The target was a nonstructural protein from unclassified Microviridae, or possibly one domain of it: MLSKLFGIYDSKVGAWLQPFYSQSVGSAERAIERLVADPEHNFCQYASDFTLFELGSFDDATGLHSMLSTPHSLGLFVNYKRRNLEETAVSRVSG

The starting binder was a 113-residue nanobody, numbered sequentially along its chain: EVQLVESGGGVVQPGGSLRLSCVASRITVSENIMAWYRQTPGNQRDWLATIMPIGGPYYADSVKGRFTVSRDNAKNTVYLQMNSLRPEDTALYYCRDLNDGYWGQGTLVTVSS

Predicted complex (target, then binder):
Amino acid sequence: MLSKLFGIYDSKVGAWLQPFYSQSVGSAERAIERLVADPEHNFCQYASDFTLFELGSFDDATGLHSMLSTPHSLGLFVNYKRRNLEETAVSRVSG
Amino acid sequence: EVQLVESGGGVVQPGGSLRLSCVASRITVSENIMAWYRQTPGNQRDWLATIMPIGGPYYADSVKGRFTVSRDNAKNTVYLQMNSLRPEDTALYYCRDLNDGYWGQGTLVTVSS
Repeated sequence: MLSKLFGIYDSKVGAWLQPFYSQSVGSAERAIERLVADPEHNFCQYASDFTLFELGSFDDATGLHSMLSTPHSLGLFVNYKRRNLEETAVSRVSG
Repeated sequence: EVQLVESGGGVVQPGGSLRLSCVASRITVSENIMAWYRQTPGNQRDWLATIMPIGGPYYADSVKGRFTVSRDNAKNTVYLQMNSLRPEDTALYYCRDLNDGYWGQGTLVTVSS
């Protein structure tokens, strides 16, 4: 089975946080949405400082990672915060 | 329904250590984003640590190097290991399931000389 490896870059510190795995880009993006949905969480409070990247994949049949030659940006955490706000606004209007 | 039950709080001297536990029911901690927070009376909750299903963890600057979040999937439990405790760490500590937003009831930690 192939898992994807993701990184979080903190532009204020100039460093990468510990990476995480997810089954897909979509599931990783949903994880970020959860992290930035909590107003008390630092990822929400400082969402402009963090960028989600795809880094590579892992194959559990071979035990090998396949790394991208360059990290692929999936956007700033603040972009995932706006997706939550847009969903909330639509919900209130339609209600 | 989902329940998160924290335990392991108590009174400890400055420089001491405690391990908090958060036992979950009706969710699987290995599949969810889990986090620890703390709150003092009259103040907002402060985020402390987050653990991803696979990977992370992530820490607030105020606790980095002193606190470690972990889990035991067989016990469906999330832990917060707190070392080098200071009087300012005195608070009510909560775990939270970030996927669904559930909170525990909290466990009190008092650090006093």

The site combined helical residues of the target, including Arg34, Leu35 and Phe43, with a loop-and-strand stretch from Leu17 to Tyr21 and the loop residues Asp38, Glu40 and His41. The nanobody's CDR2 lay along that stretch, while Ile33 in CDR1 rested against the helical part. Its framework residues Tyr37 and Trp47 hydrogen-bonded to the target's Asp38 and His41, respectively, and Arg96 in CDR3 formed a salt bridge with Asp38.

Every structure here was computed, and every verdict on binding was a prediction from a modelled interface rather than a measurement. Each candidate added a mutation to the incumbent, the best design so far, and was compared with it.

The first candidate, G56Y in CDR2, made the modelled interaction much weaker. Gly56 had formed a backbone-to-backbone hydrogen bond with the target's Pro19. Tyrosine lay against the target's Gln18 but lost that bond, suggesting that a large side chain kept the two backbones apart.

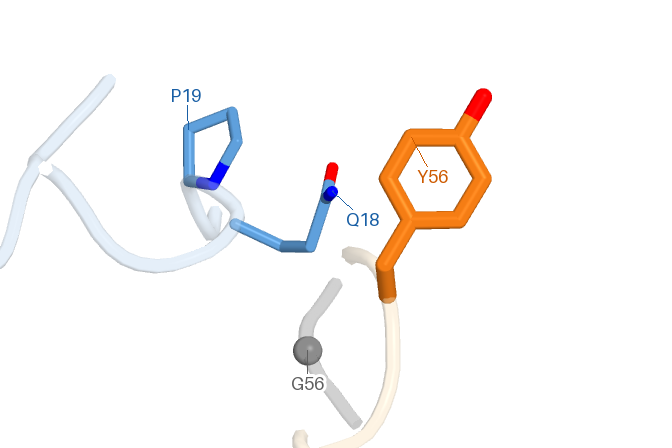
G56Y is shown with Gln18 and Pro19, with the old side chain gray, the new one orange and target residues blue, as in all the close-ups. Each close-up shows one of several predicted models, with close polar atoms joined by dashes; the text counts only contacts that most of the models share.

With I54Q, also in CDR2, predicted affinity was higher, and this candidate became the incumbent. Glutamine, like isoleucine, rested on the target's Tyr21 and shared a backbone hydrogen bond with it. The unchanged contacts did not explain the gain, though a flexible polar side chain may have suited this spot better.

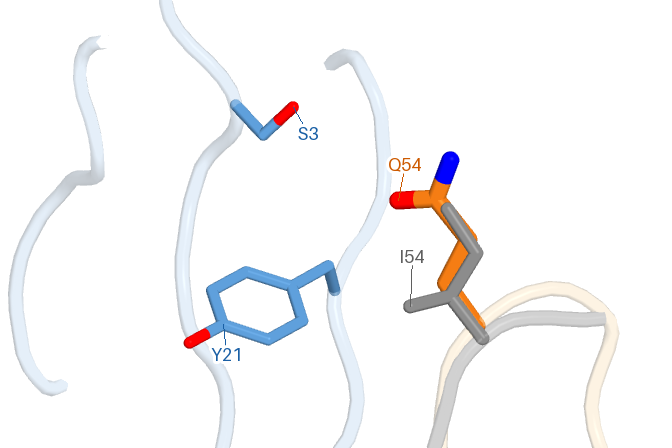
I54Q is shown with the target's Ser3 and Tyr21.

G55R was predicted to bind far worse. Gly55 in CDR2 had only grazed the target's Pro19 and Phe20, and the arginine variant could not be placed reliably on the target. Any explanation was therefore tentative, but the loop may have depended on glycine's small size or backbone freedom.

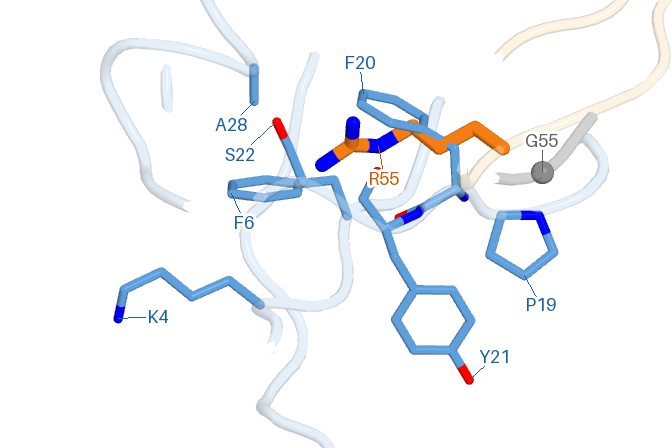
G55R is overlaid on the incumbent's pose, near the target's Lys4, Phe6, Pro19 to Ser22 and Ala28.

G56H was computed to be highly unfavorable. No trustworthy binding geometry emerged, so the fate of Gly56's bond to the target's Pro19 was unknown. As with tyrosine, a ring was plausibly too much to fit where the backbones met.

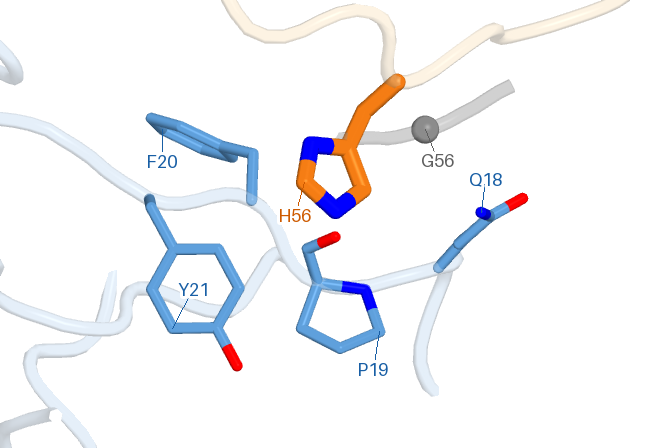
G56H is shown with the target's Gln18, Pro19, Phe20 and Tyr21.

The modelled interface deteriorated sharply with T50Y. Thr50 in CDR2 had hydrogen-bonded to the target's His41. Tyrosine instead pressed against the target's Leu35, His41 and Phe43 and bonded to Asp38, while the binder's Trp47 lost its bond to His41 and its contact with Asn42. The larger ring apparently made its new contacts at the expense of a well-fitted polar arrangement.

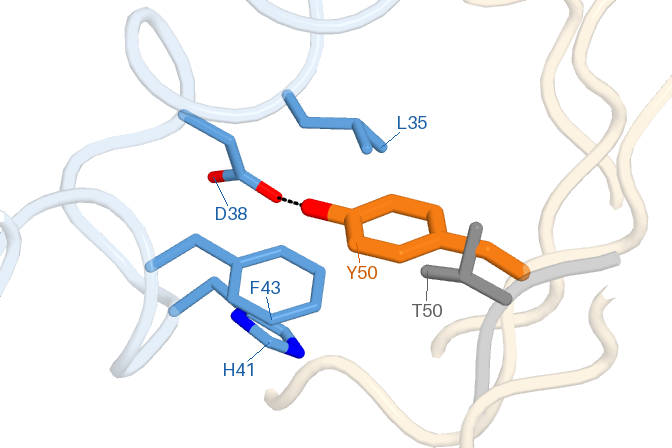
T50Y is shown with the target's Leu35, Asp38, His41 and Phe43.

N99D in CDR3 left predicted affinity about the same, and the incumbent stayed. Asn99 had leaned on the target's Arg34. An aspartate might have paired with that positive charge, but it only brushed the arginine, and the binder's Ile33 lost its own contact with Arg34. A nearby opposite charge did not guarantee a salt bridge.

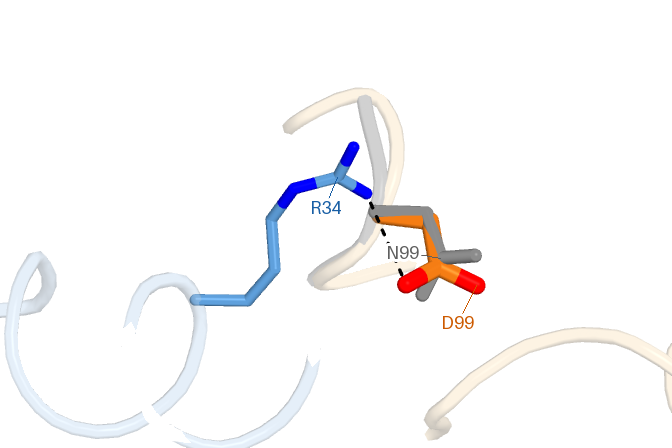
N99D is shown with the target's Arg34.

G55P greatly weakened the modelled interaction. Proline kept a faint touch on the target's Pro19, but the backbone bonds on either side disappeared, from the binder's Gln54 to Tyr21 and from Gly56 to Pro19. Together with the arginine result, this suggested that Gly55 let the loop adopt the shape its neighbors needed.

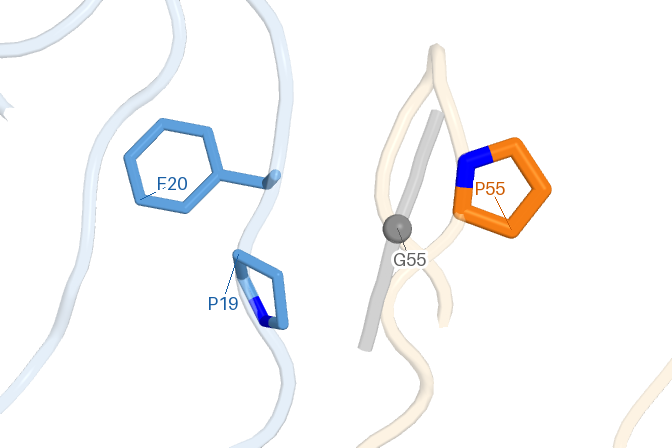
G55P is shown with the target's Pro19 and Phe20.

Predicted affinity was far lower with Y58S. Tyr58 in CDR2 had nestled against the target's Ile8, Leu17, Gln18 and Phe43 and hydrogen-bonded to the Gln18 backbone. Serine retained only the Phe43 contact. The binder's Pro57 settled onto Gln18, but its Met52 came away from Leu35. Serine was presumably too short to fill this largely hydrophobic patch or reach the backbone beyond.

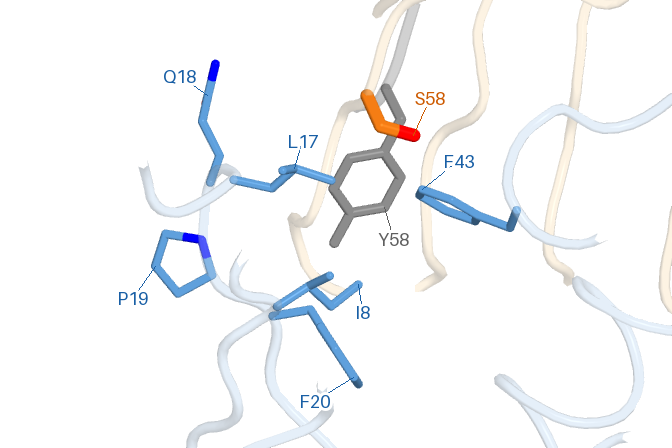
Y58S is shown with the target's Ile8, Leu17 to Phe20 and Phe43.

I33V in CDR1 was predicted to bind worse. The incumbent's isoleucine had sat against the target's Ala31 and Arg34, whereas valine merely skimmed Leu35. Losing a single carbon seemed enough to put the helix out of comfortable reach.

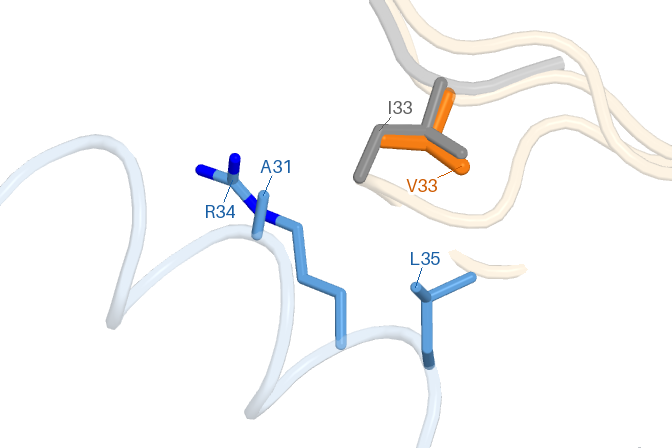
I33V is shown with the target's Ala31, Arg34 and Leu35.

With L98P in CDR3, the modelled interface deteriorated. Leu98 had lightly touched the target's Arg34, Leu35, Asp38 and His41. Proline rested on Asp38, and the target's Glu40 gained a salt bridge from the binder's Arg96 and a contact from Trp103. These additions did not explain the decline; proline may have strained the loop or covered the surface less well.

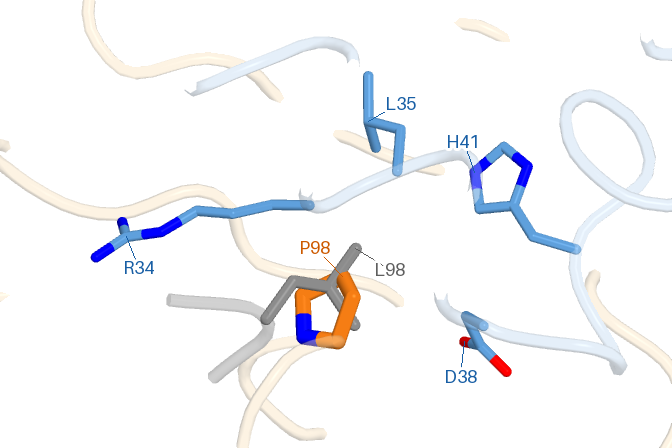
L98P is shown with the target's Arg34, Leu35, Asp38 and His41.

Y58V was computed to be very unfavorable, and its position on the target was left uncertain. Valine is hydrophobic, but it lacks both tyrosine's broad ring and the hydroxyl that could reach the target's Gln18 backbone. Hydrophobicity alone apparently fell short here.

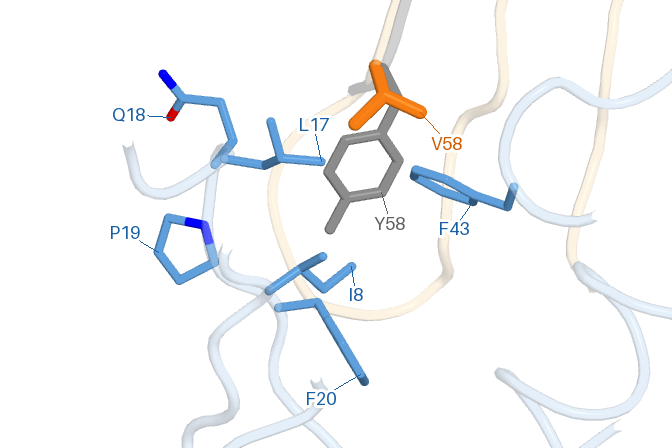
Y58V is overlaid on the incumbent's pose, near the target's Ile8, Leu17 to Phe20 and Phe43.

G101K in CDR3 made the modelled interaction stronger and was carried forward alongside I54Q. Gly101 had made no persistent contact with the target, and lysine just reached the target's Ala37. So light a touch hardly accounted for the gain. The positive charge may have complemented the target's acidic Asp38 and Glu40 from a distance, although the lysine formed no salt bridge.

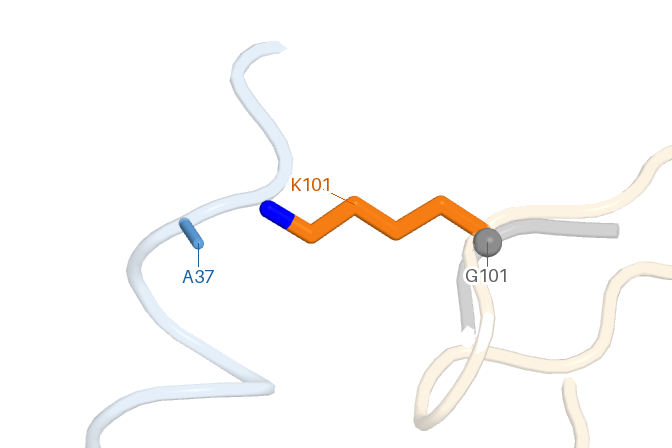
G101K is shown with the target's Ala37.

The modelled interface improved with P57L in CDR2, which joined I54Q/G101K in the incumbent. Pro57 had been in only glancing contact with the target's Gln18. Leucine lay against that residue and hydrogen-bonded to it through its own backbone. Proline has no backbone NH to donate, so replacing it may have supplied a missing donor or relaxed the loop.

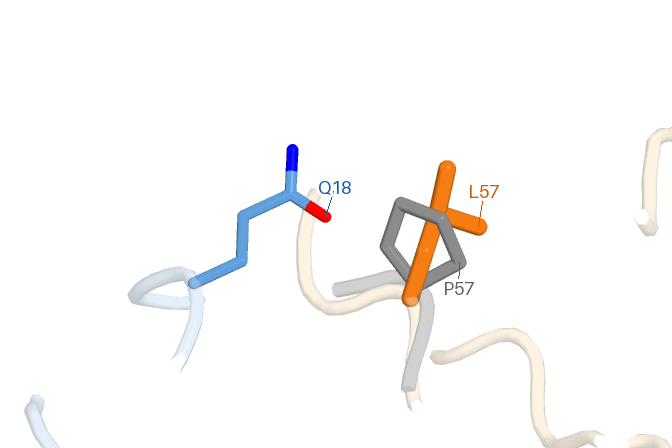
P57L is shown with the target's Gln18.

Y58R was predicted to bind much worse, and no dependable arrangement of the complex was found. Arginine has length, but it offered a charged, flexible chain to the target's Ile8, Leu17 and Phe43. With serine and valine, it pointed to a need for tyrosine's combination of ring and hydroxyl.

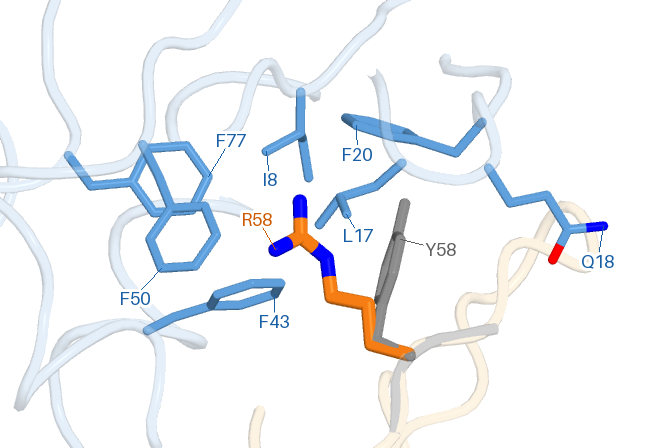
Y58R is overlaid on the incumbent's pose, near the target's Ile8, Leu17, Gln18, Phe20, Phe43, Phe50 and Phe77.

L57T made little difference to the modelled interaction, so leucine remained. Threonine preserved the backbone bond to the target's Gln18 and exchanged leucine's packing for a side-chain hydrogen bond. That such different residues performed alike suggested that their shared backbone bond mattered more than the side chain.

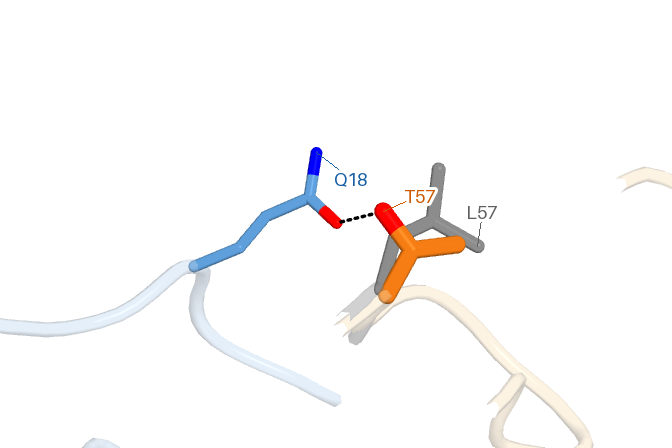
L57T is shown with the target's Gln18.

With G56D, predicted affinity was much lower, and the variant's placement was unreliable. Aspartate is smaller than tyrosine or histidine and differs in charge, yet it also fared poorly. The simplest inference was that pairing with the target's Pro19 called for glycine's compactness or flexibility.

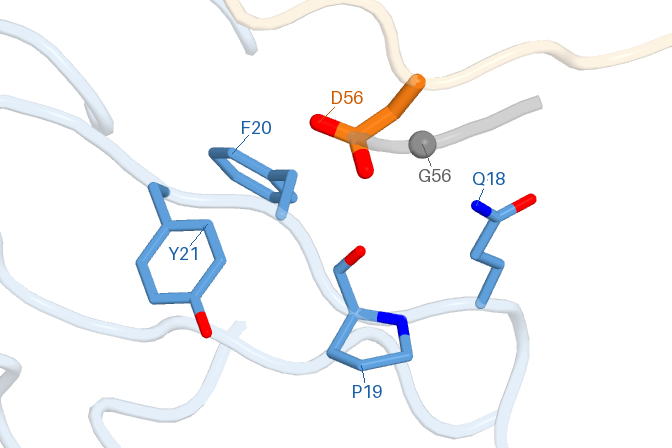
G56D is shown with the target's Gln18, Pro19, Phe20 and Tyr21.

The best design overall carried I54Q/P57L/G101K. It was predicted to bind far better than the starting nanobody, with a confidently modelled interface.

Its sequence was: EVQLVESGGGVVQPGGSLRLSCVASRITVSENIMAWYRQTPGNQRDWLATIMPQGGLYYADSVKGRFTVSRDNAKNTVYLQMNSLRPEDTALYYCRDLNDKYWGQGTLVTVSS

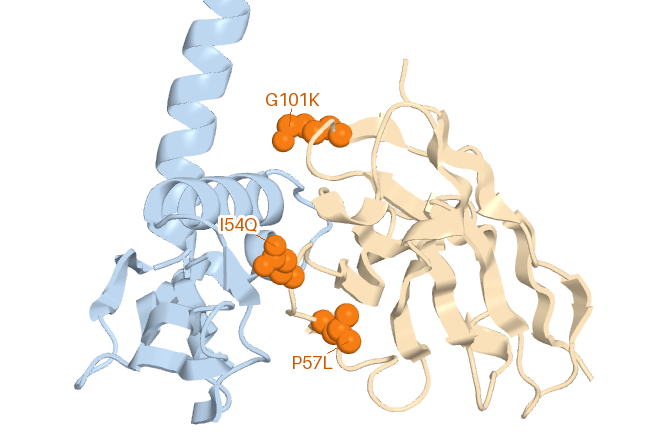
The whole final complex is shown with the target pale blue, the binder pale orange and the I54Q/P57L/G101K side chains as orange spheres.

What the predictions favored was a CDR2 that could lie closely along the target's Gln18 to Tyr21, making hydrogen bonds through its backbone. In the binder, that meant glutamine over isoleucine at 54, glycine at both 55 and 56, and leucine or threonine rather than proline at 57. Position 58 called for tyrosine, covering the target's Ile8, Leu17 and Phe43 and bonding to the Gln18 backbone.

Elsewhere, the models preferred the reach of the binder's Ile33 against the helix, a small polar Thr50 beside the target's His41, leucine over proline at 98 and lysine over glycine at 101. The binder's Tyr37, Trp47, Met52 and Arg96 also carried contacts but were never varied. The changes predicted to be worth avoiding were replacing either Gly55 or Gly56, giving up Tyr58, crowding position 50, shortening Ile33 and putting proline at 98, even where the substitution brought new contacts.